Nanobody variants against a Bacteroidales SMI1/KNR4 family protein

The nanobody covered a broad surface of loops, strands and helical segments, rich in arginines and aromatic side chains, on its target, an SMI1/KNR4 family protein from Bacteroidales. All structures and binding outcomes here were computed, and none was measured.

Target sequence: MKSDYEEIRNLMFKLSHLGVWKFSEEGGFFIGETPYRRTTVWQNTIFPKISMKEVEIMEDEMHRRIAPSYVDFLTSFSNGLRVHRTLSLYGYRYSFKRDAAHNQQPFNLVWINQTEKPRNSTDDMFFIGTYNWDHSYLYVTPDQKVHFCHRWDATSLLTWDSITDMLISEINRIYTLFDDNGMEIDPEHPSIPVI

Starting nanobody: QVQLVESGGGLVQSGDSLRLSCTASGRLFNPDLNGWYRQAPGKRRELVADIFLDGRTFYADSVKGRFTISRDNTKDTVYLQMNSLKPEDTAVYYCNALDYEDSDFYWGKGTQVTVSS

The predicted pose of the binder on its target:
Amino acid sequence: MKSDYEEIRNLMFKLSHLGVWKFSEEGGFFIGETPYRRTTVWQNTIFPKISMKEVEIMEDEMHRRIAPSYVDFLTSFSNGLRVHRTLSLYGYRYSFKRDAAHNQQPFNLVWINQTEKPRNSTDDMFFIGTYNWDHSYLYVTPDQKVHFCHRWDATSLLTWDSITDMLISEINRIYTLFDDNGMEIDPEHPSIPVI
Amino acid sequence: QVQLVESGGGLVQSGDSLRLSCTASGRLFNPDLNGWYRQAPGKRRELVADIFLDGRTFYADSVKGRFTISRDNTKDTVYLQMNSLKPEDTAVYYCNALDYEDSDFYWGKGTQVTVSS
């Protein structure tokens, strides 16, 4: 597990030739600056990890426990994650103010678990992230496996044994969709793992 | 500061049509995703439809074939055409917008749609 987080970090930093900005002394990084519209954006984001206090705040707000393996990810590695602006893992959001630092925080993990869920979803599915292509979901089950489903149907279409297995697999797959300049090879190709 | 304003709600009879509009003010032009959600009393807010910047659309099963989401980028406005309305469609309808770089949604205040039998 610790060596898996080091591997994930190494994968995320493969875009370092496109620039790196450490935005937080606590370990926040933007990696891979690329053109976007009339400005630039960062392809990968690692957020500062959180403590059990922020985890407990979220659990109290949701009235449920966060999946134990995702608690480990949040407290040992990163408060969420953004991979090639394609995959987003959610976390604790300190502020909802619209200021210059608003992108230094992840999507709200509380929100994804309190909003509309796909049909046939169950209370033991813990949602951790989305794909930008179509807002398909990733969720964790009590056995700590990770599942991919489409937005409207929680039927599992792909399963990984753990969050770290999912991230290693998905980061490598997502990298095949982009060129060395960090640009999508085919913007019309679905970037989700199962079409 | 971005604000989303819904309009077009009201009281109609079963089988009628309504068109909801959601207009953005401020600096949020052509967001990556626009959506319509609805919330009936005592129920969770549920996604009804959304539209991506590239024009792809998605619909909840309960509204497929009856509702159509569209966007006019020249007016910063998103529409929800609701045909063949049923009493089960009664809810407050909220629009939202997402620019991926903001890592959060902008929400409107909602508009009431009531469908009598």

Residues were numbered sequentially along each chain, without an antibody numbering scheme. The starting binder set CDR1 near target Arg37, CDR2 against target Trp133, Asp134, Arg151 and Trp152, and CDR3 along target Arg82, Arg98 and Phe107. Each variant was built on the baseline, the best design up to that point.

1. The binder bearing S103Q and D104L, both in CDR3, was predicted to outperform the starting design. Gln103 kept the serine's hydrogen bonds to target Arg82 and Arg93 and added packing against target Arg82 and Phe107. Leu104 gave up a salt bridge to target Arg98 but lay against target Arg93, Phe96 and Arg98. Arginine's long stem offers nonpolar surface, so better packing may have outweighed both the lost charge pair and the CDR1 bonds that disappeared at target Tyr36 and Arg37. Both edits entered the baseline.

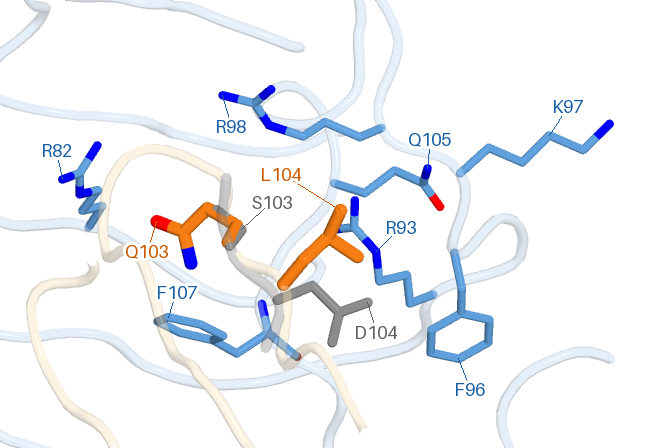
S103Q and D104L near target Arg82, Arg93, Phe96, Arg98 and Phe107, with old side chains gray, new ones orange and target residues blue. Throughout, dashed lines are the polar contacts of just the one model drawn; the text follows the consensus of the predictions, so the two can differ.

2. For L53K in CDR2 with F105Q in CDR3, the predicted verdict was an improved binder. Phe105 had rested against target Tyr90, Phe107 and Glu116, whereas Gln105 lay on target Trp111 and hydrogen-bonded to Glu116. An amide plausibly suited that acidic neighbor better than a phenyl ring. Leu53 had only grazed target Arg37, and Lys53 put a like charge beside it, which offered no evident benefit. The edits were not separated, and both were carried forward.

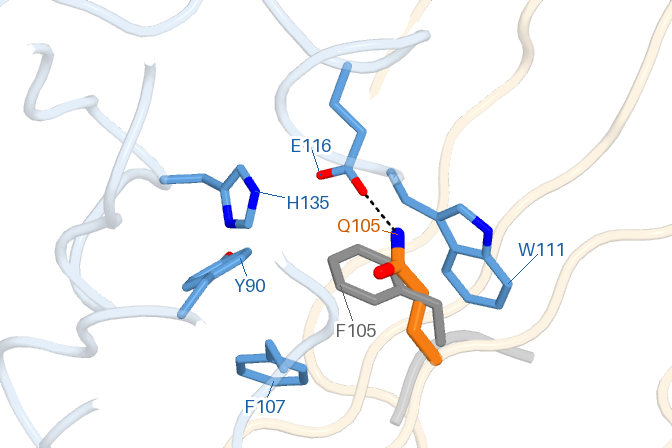
F105Q among target Tyr90, Phe107, Trp111 and Glu116.

3. With F52W in CDR2 and Y106F in CDR3, the binder was expected to bind less avidly than the baseline. Trp52 extended the phenylalanine's contact with target Asp134 to Trp133 and His135, but binder Arg56 stopped packing on target Trp133. Phe106 lacked the hydroxyl that had bonded to the backbone of target Phe96. Either loss could have outweighed the larger ring's reach, and the pair was dropped.

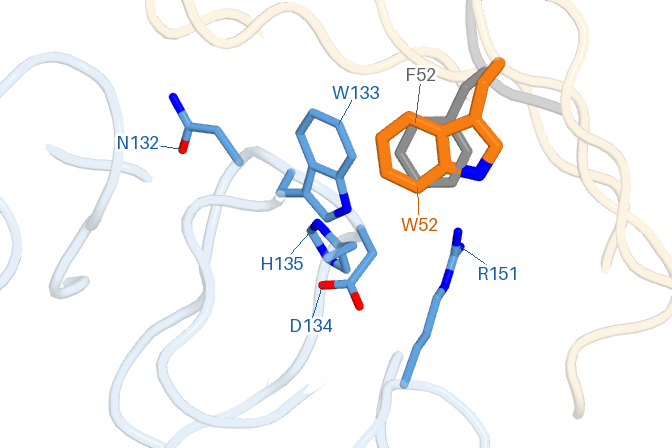
F52W beside target Trp133, Asp134 and His135.

4. F29Y in CDR1 with D50V in CDR2 merited a look, as it greatly impaired predicted binding. Asp50 had packed against target Arg151 and formed a salt bridge with it, while the uncharged valine scarcely reached it. Phe29 had only brushed target Arg98, and Tyr29 found no stable partner. The broken salt bridge seemed the likelier cause, and the baseline stood.

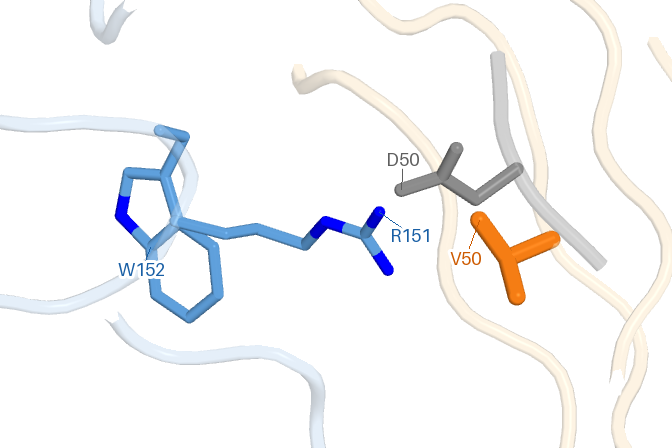
D50V near target Arg151 and Trp152.

5. The binder bearing F52W and R56S, both in CDR2, fell far short of the baseline in the prediction. It could not be placed reliably on the target, leaving no new contacts to read. Arg56 had lain against target Trp133 and hydrogen-bonded to its backbone, a dual role that serine was probably too short to fill. Trp52 again replaced the ring that met target Asp134 and may have contributed. Neither edit was kept.

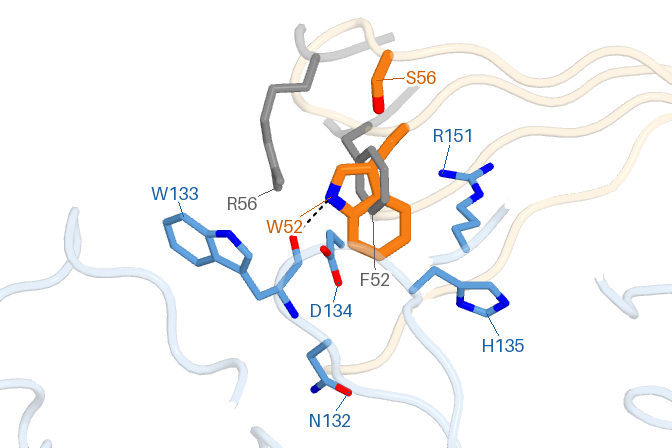
F52W and R56S with target Trp133, Asp134 and His135.

6. For L33I in CDR1 with Y106S, the computed verdict was an impaired binder. Ile33 touched target His135 as leucine had, although binder Tyr100 no longer packed on that histidine. Ser106 lost the hydrogen bond to the target Phe96 backbone and made no lasting contact. This suggested that a hydroxyl needed the tyrosine's length to reach its partner. The baseline was retained.

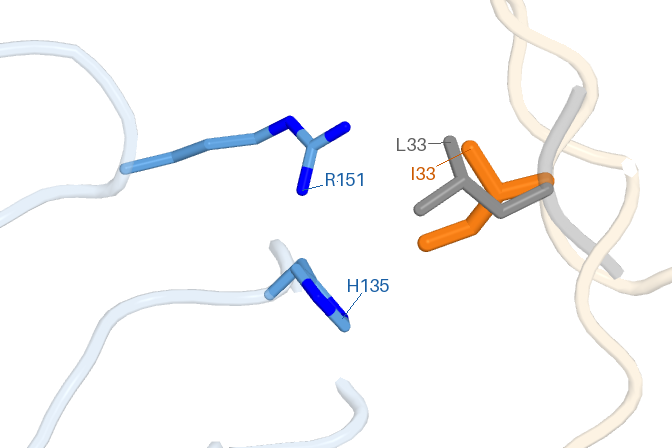
L33I near target His135 and Arg151.

7. With R56Y and the CDR3 edit D99L, the binder was expected to bind far less avidly than the baseline. No dependable binding arrangement emerged. Asp99 had only skimmed target Phe107, so removing arginine's hold on target Trp133 was the more obvious suspect, though a change in CDR3 shape remained possible. Both edits were discarded.

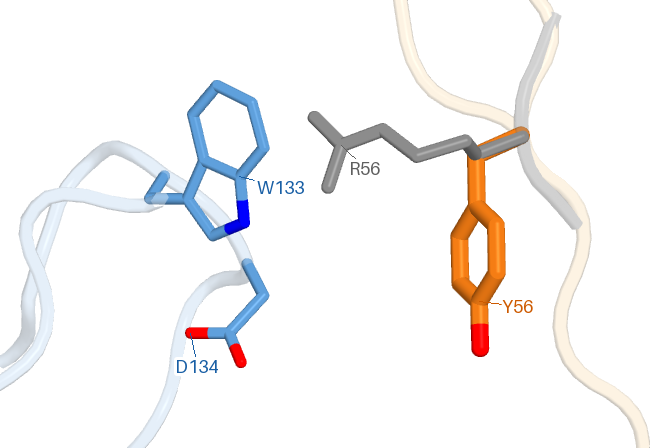
R56Y near target Trp133 and Asp134, with the variant laid onto the earlier design's pose.

8. L33Y with F52W deserved a look, as it sharply weakened modelled binding. Where Leu33 had met target His135, Tyr33 packed against and hydrogen-bonded to target Arg151. Trp52 touched target Asp134 and His135, while framework Leu47 and Ala60 lost contact with target Trp152. Two enlarged side chains may have nudged the binder off that tryptophan, and neither was adopted.

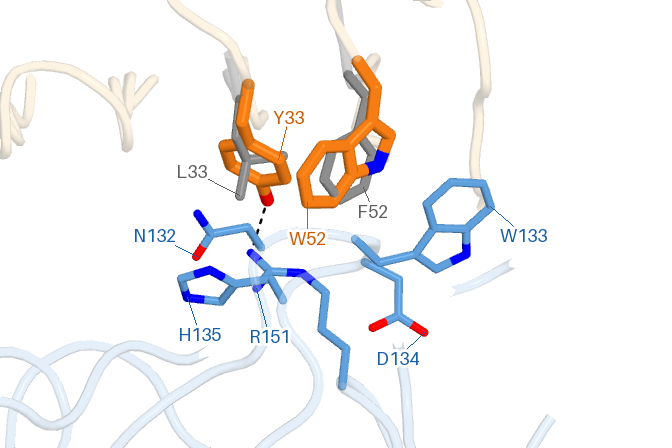
L33Y and F52W near target Asp134, His135 and Arg151.

9. The binder bearing D50I and the CDR3 edit L98P was predicted to underperform the baseline by a wide margin. Its position on the target was too uncertain to assign contacts. Isoleucine could not replace the salt bridge to target Arg151, and proline, substituted for a leucine resting on target Phe107, may have distorted the loop. The baseline was unchanged.

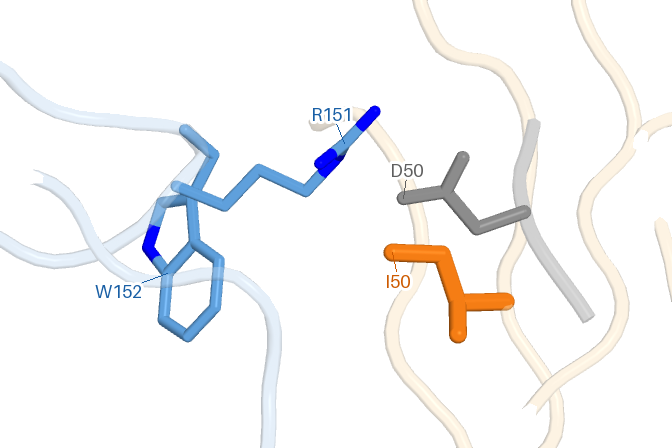
D50I with target Arg151 and Trp152.

10. For F52V with Y106I, the predicted verdict was a badly impaired binder. Val52 lost the contact with target Asp134 and only grazed target Arg151, while Ile106 could not hydrogen-bond to the target Phe96 backbone. Framework Tyr37 also lost its bond to target Arg151. Both branched side chains appeared too short to stand in for the aromatics, and the pair was set aside.

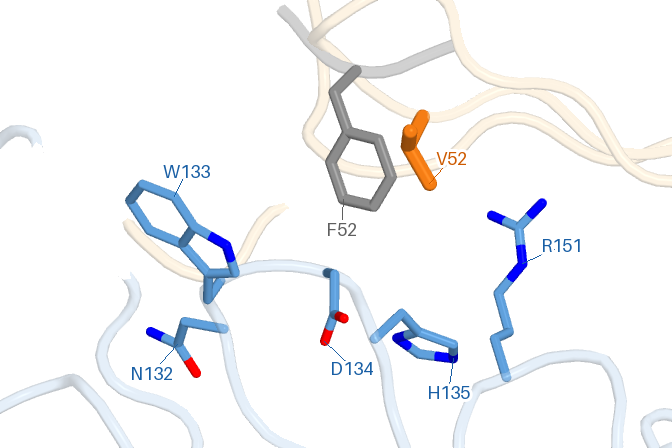
F52V near target Asp134, His135 and Arg151.

11. With Y59Q in CDR2 and Y100D in CDR3, the binder was expected to bind much less avidly than the baseline. Tyr100 had nestled against target Phe107, Asn132 and His135, hydrogen-bonding to the histidine. Asp100 exchanged all of this for a salt bridge and a backbone hydrogen bond to target Arg82. Position 59 stayed at the fringe of target Trp152, so the missing ring at position 100 probably mattered more. Neither edit advanced.

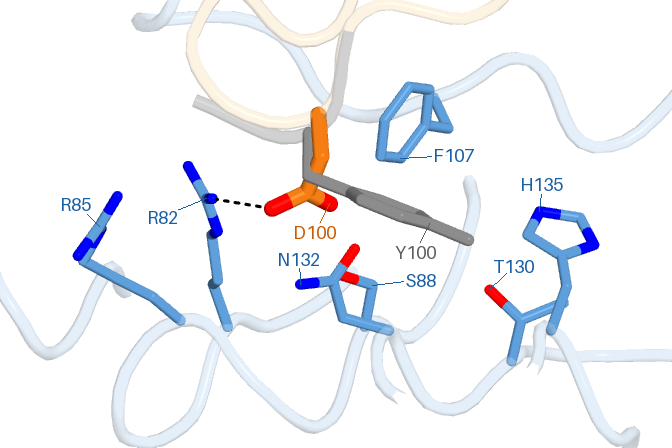
Y100D among target Arg82, Phe107, Asn132 and His135.

12. D50W with L98I was worth a look, as it severely reduced predicted binding. Trp50 lay against target Arg151 and Trp152 but offered the arginine no countercharge. Ile98 touched target Trp111 instead of Phe107, and framework Glu46 lost its salt bridge to target Arg119. Added bulk apparently could not make up for these losses, so the baseline remained.

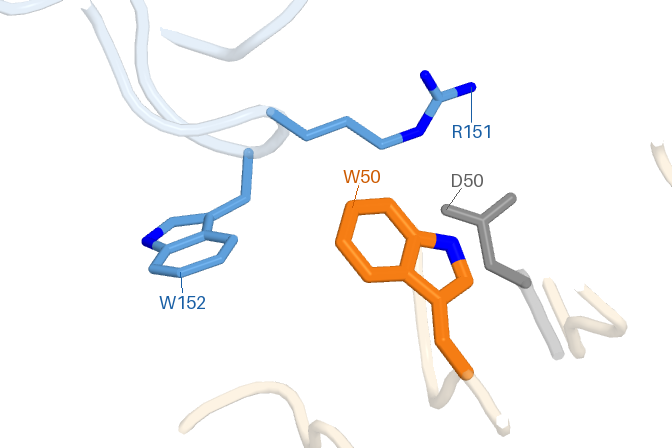
D50W beside target Arg151 and Trp152.

13. The binder bearing F58Y in CDR2 and Y100Q underperformed the baseline in the prediction. Tyr58 rested on target Trp152 just as phenylalanine had. Gln100 kept the packing on target Phe107 and Asn132 and formed hydrogen bonds to target Asn132 and Arg82, but lost target His135. That retained packing might explain a milder setback than with Asp100, although the accompanying edits differed. The variant was not kept.

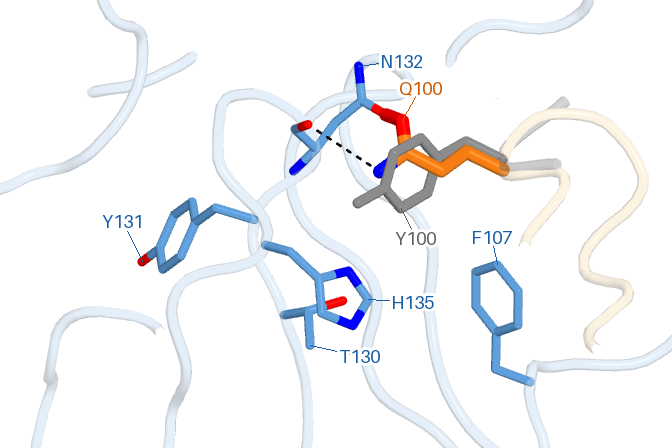
Y100Q near target Phe107, Asn132 and His135.

14. For F52S with R56K, the computed verdict was a greatly impaired binder. The complex could not be modelled with confidence. Serine removed the ring that had met target Asp134, and lysine preserved the charge but lacked the flat guanidinium group suited to lying against target Trp133. Charge alone was seemingly insufficient once the neighboring ring was gone too. Both edits were dropped.

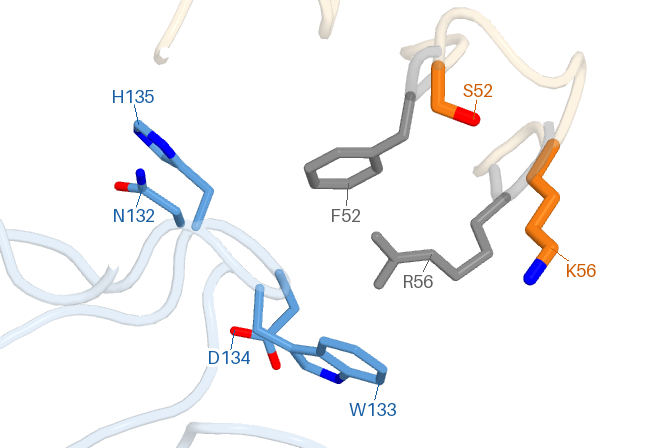
F52S and R56K with target Trp133, Asp134 and His135.

15. With L28I in CDR1 and D50N, the binder was expected to bind far less avidly than the baseline. Asn50, similar to aspartate in shape, hydrogen-bonded to target Arg151 but could form no salt bridge. Ile28 lost the backbone hydrogen bond that Leu28 had made to target Arg98. The result pointed to a need for charge at position 50, though the CDR1 loss could have shared the cost. The baseline held.

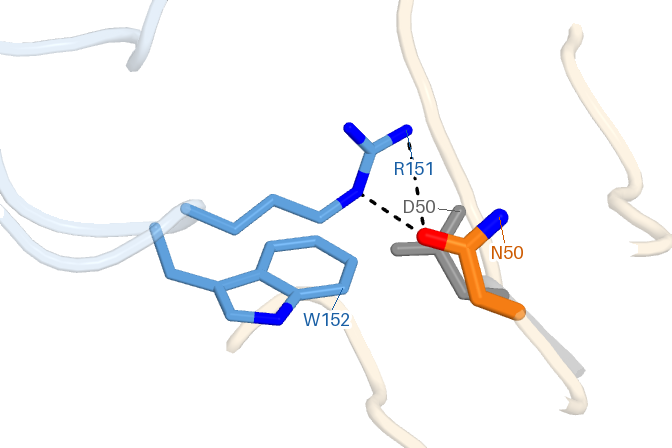
D50N beside target Arg151 and Trp152.

16. L33W with D50H warranted a look, as it strongly impaired modelled binding. Trp33 kept the contact with target His135 and added target Trp111. His50 packed against and hydrogen-bonded to target Arg151, but the salt bridge was gone, as was the bond from framework Tyr37 to that arginine. Extra contact again appeared a poor substitute for the charge pair, and neither edit was retained.

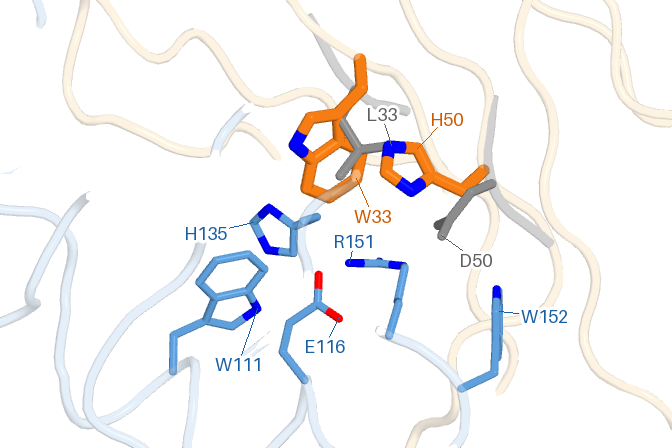
L33W and D50H near target Trp111, His135, Arg151 and Trp152.

The best design overall was variant 2, carrying L53K, S103Q, D104L and F105Q. It was predicted to bind far better than the starting nanobody, with a confidently modelled interface.

Final nanobody: QVQLVESGGGLVQSGDSLRLSCTASGRLFNPDLNGWYRQAPGKRRELVADIFKDGRTFYADSVKGRFTISRDNTKDTVYLQMNSLKPEDTAVYYCNALDYEDQLQYWGKGTQVTVSS

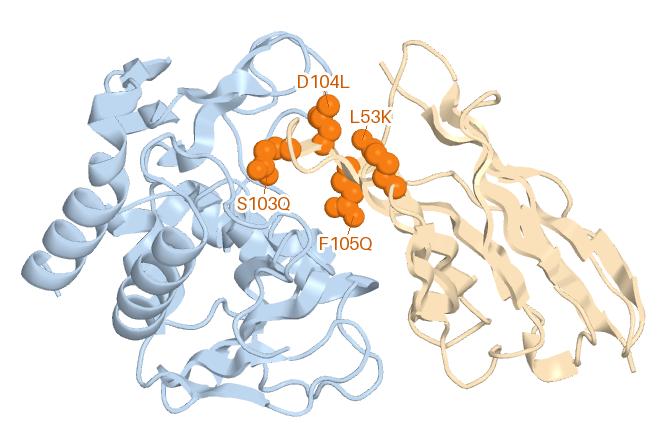
The whole final complex, with the target pale blue, the binder pale orange and side chains that differ from the start as orange spheres.

Because edits always came in pairs, the preferences of single positions remained inferences. In CDR3, the predictions favored Gln103 against target Arg82 and Phe107, a nonpolar Leu104 along target Arg98, and a polar Gln105 between target Trp111 and Glu116. They also favored keeping tyrosine at binder position 100, to cover target Phe107, Asn132 and His135, and at position 106, to reach the target Phe96 backbone. In CDR2, they favored an acidic Asp50 facing target Arg151, a medium-sized aromatic Phe52 on target Asp134, and Arg56 against target Trp133. Binder Leu33 on target His135 and Leu47, Phe58 and Ala60 on target Trp152 supplied further packing, while Lys53 had no evident role.

The predictions argued against removing the charge at position 50, replacing Arg56, enlarging position 33, resizing position 52 or giving up either CDR3 tyrosine. New contacts tended to accompany better predicted binding only when those existing anchors stayed in place.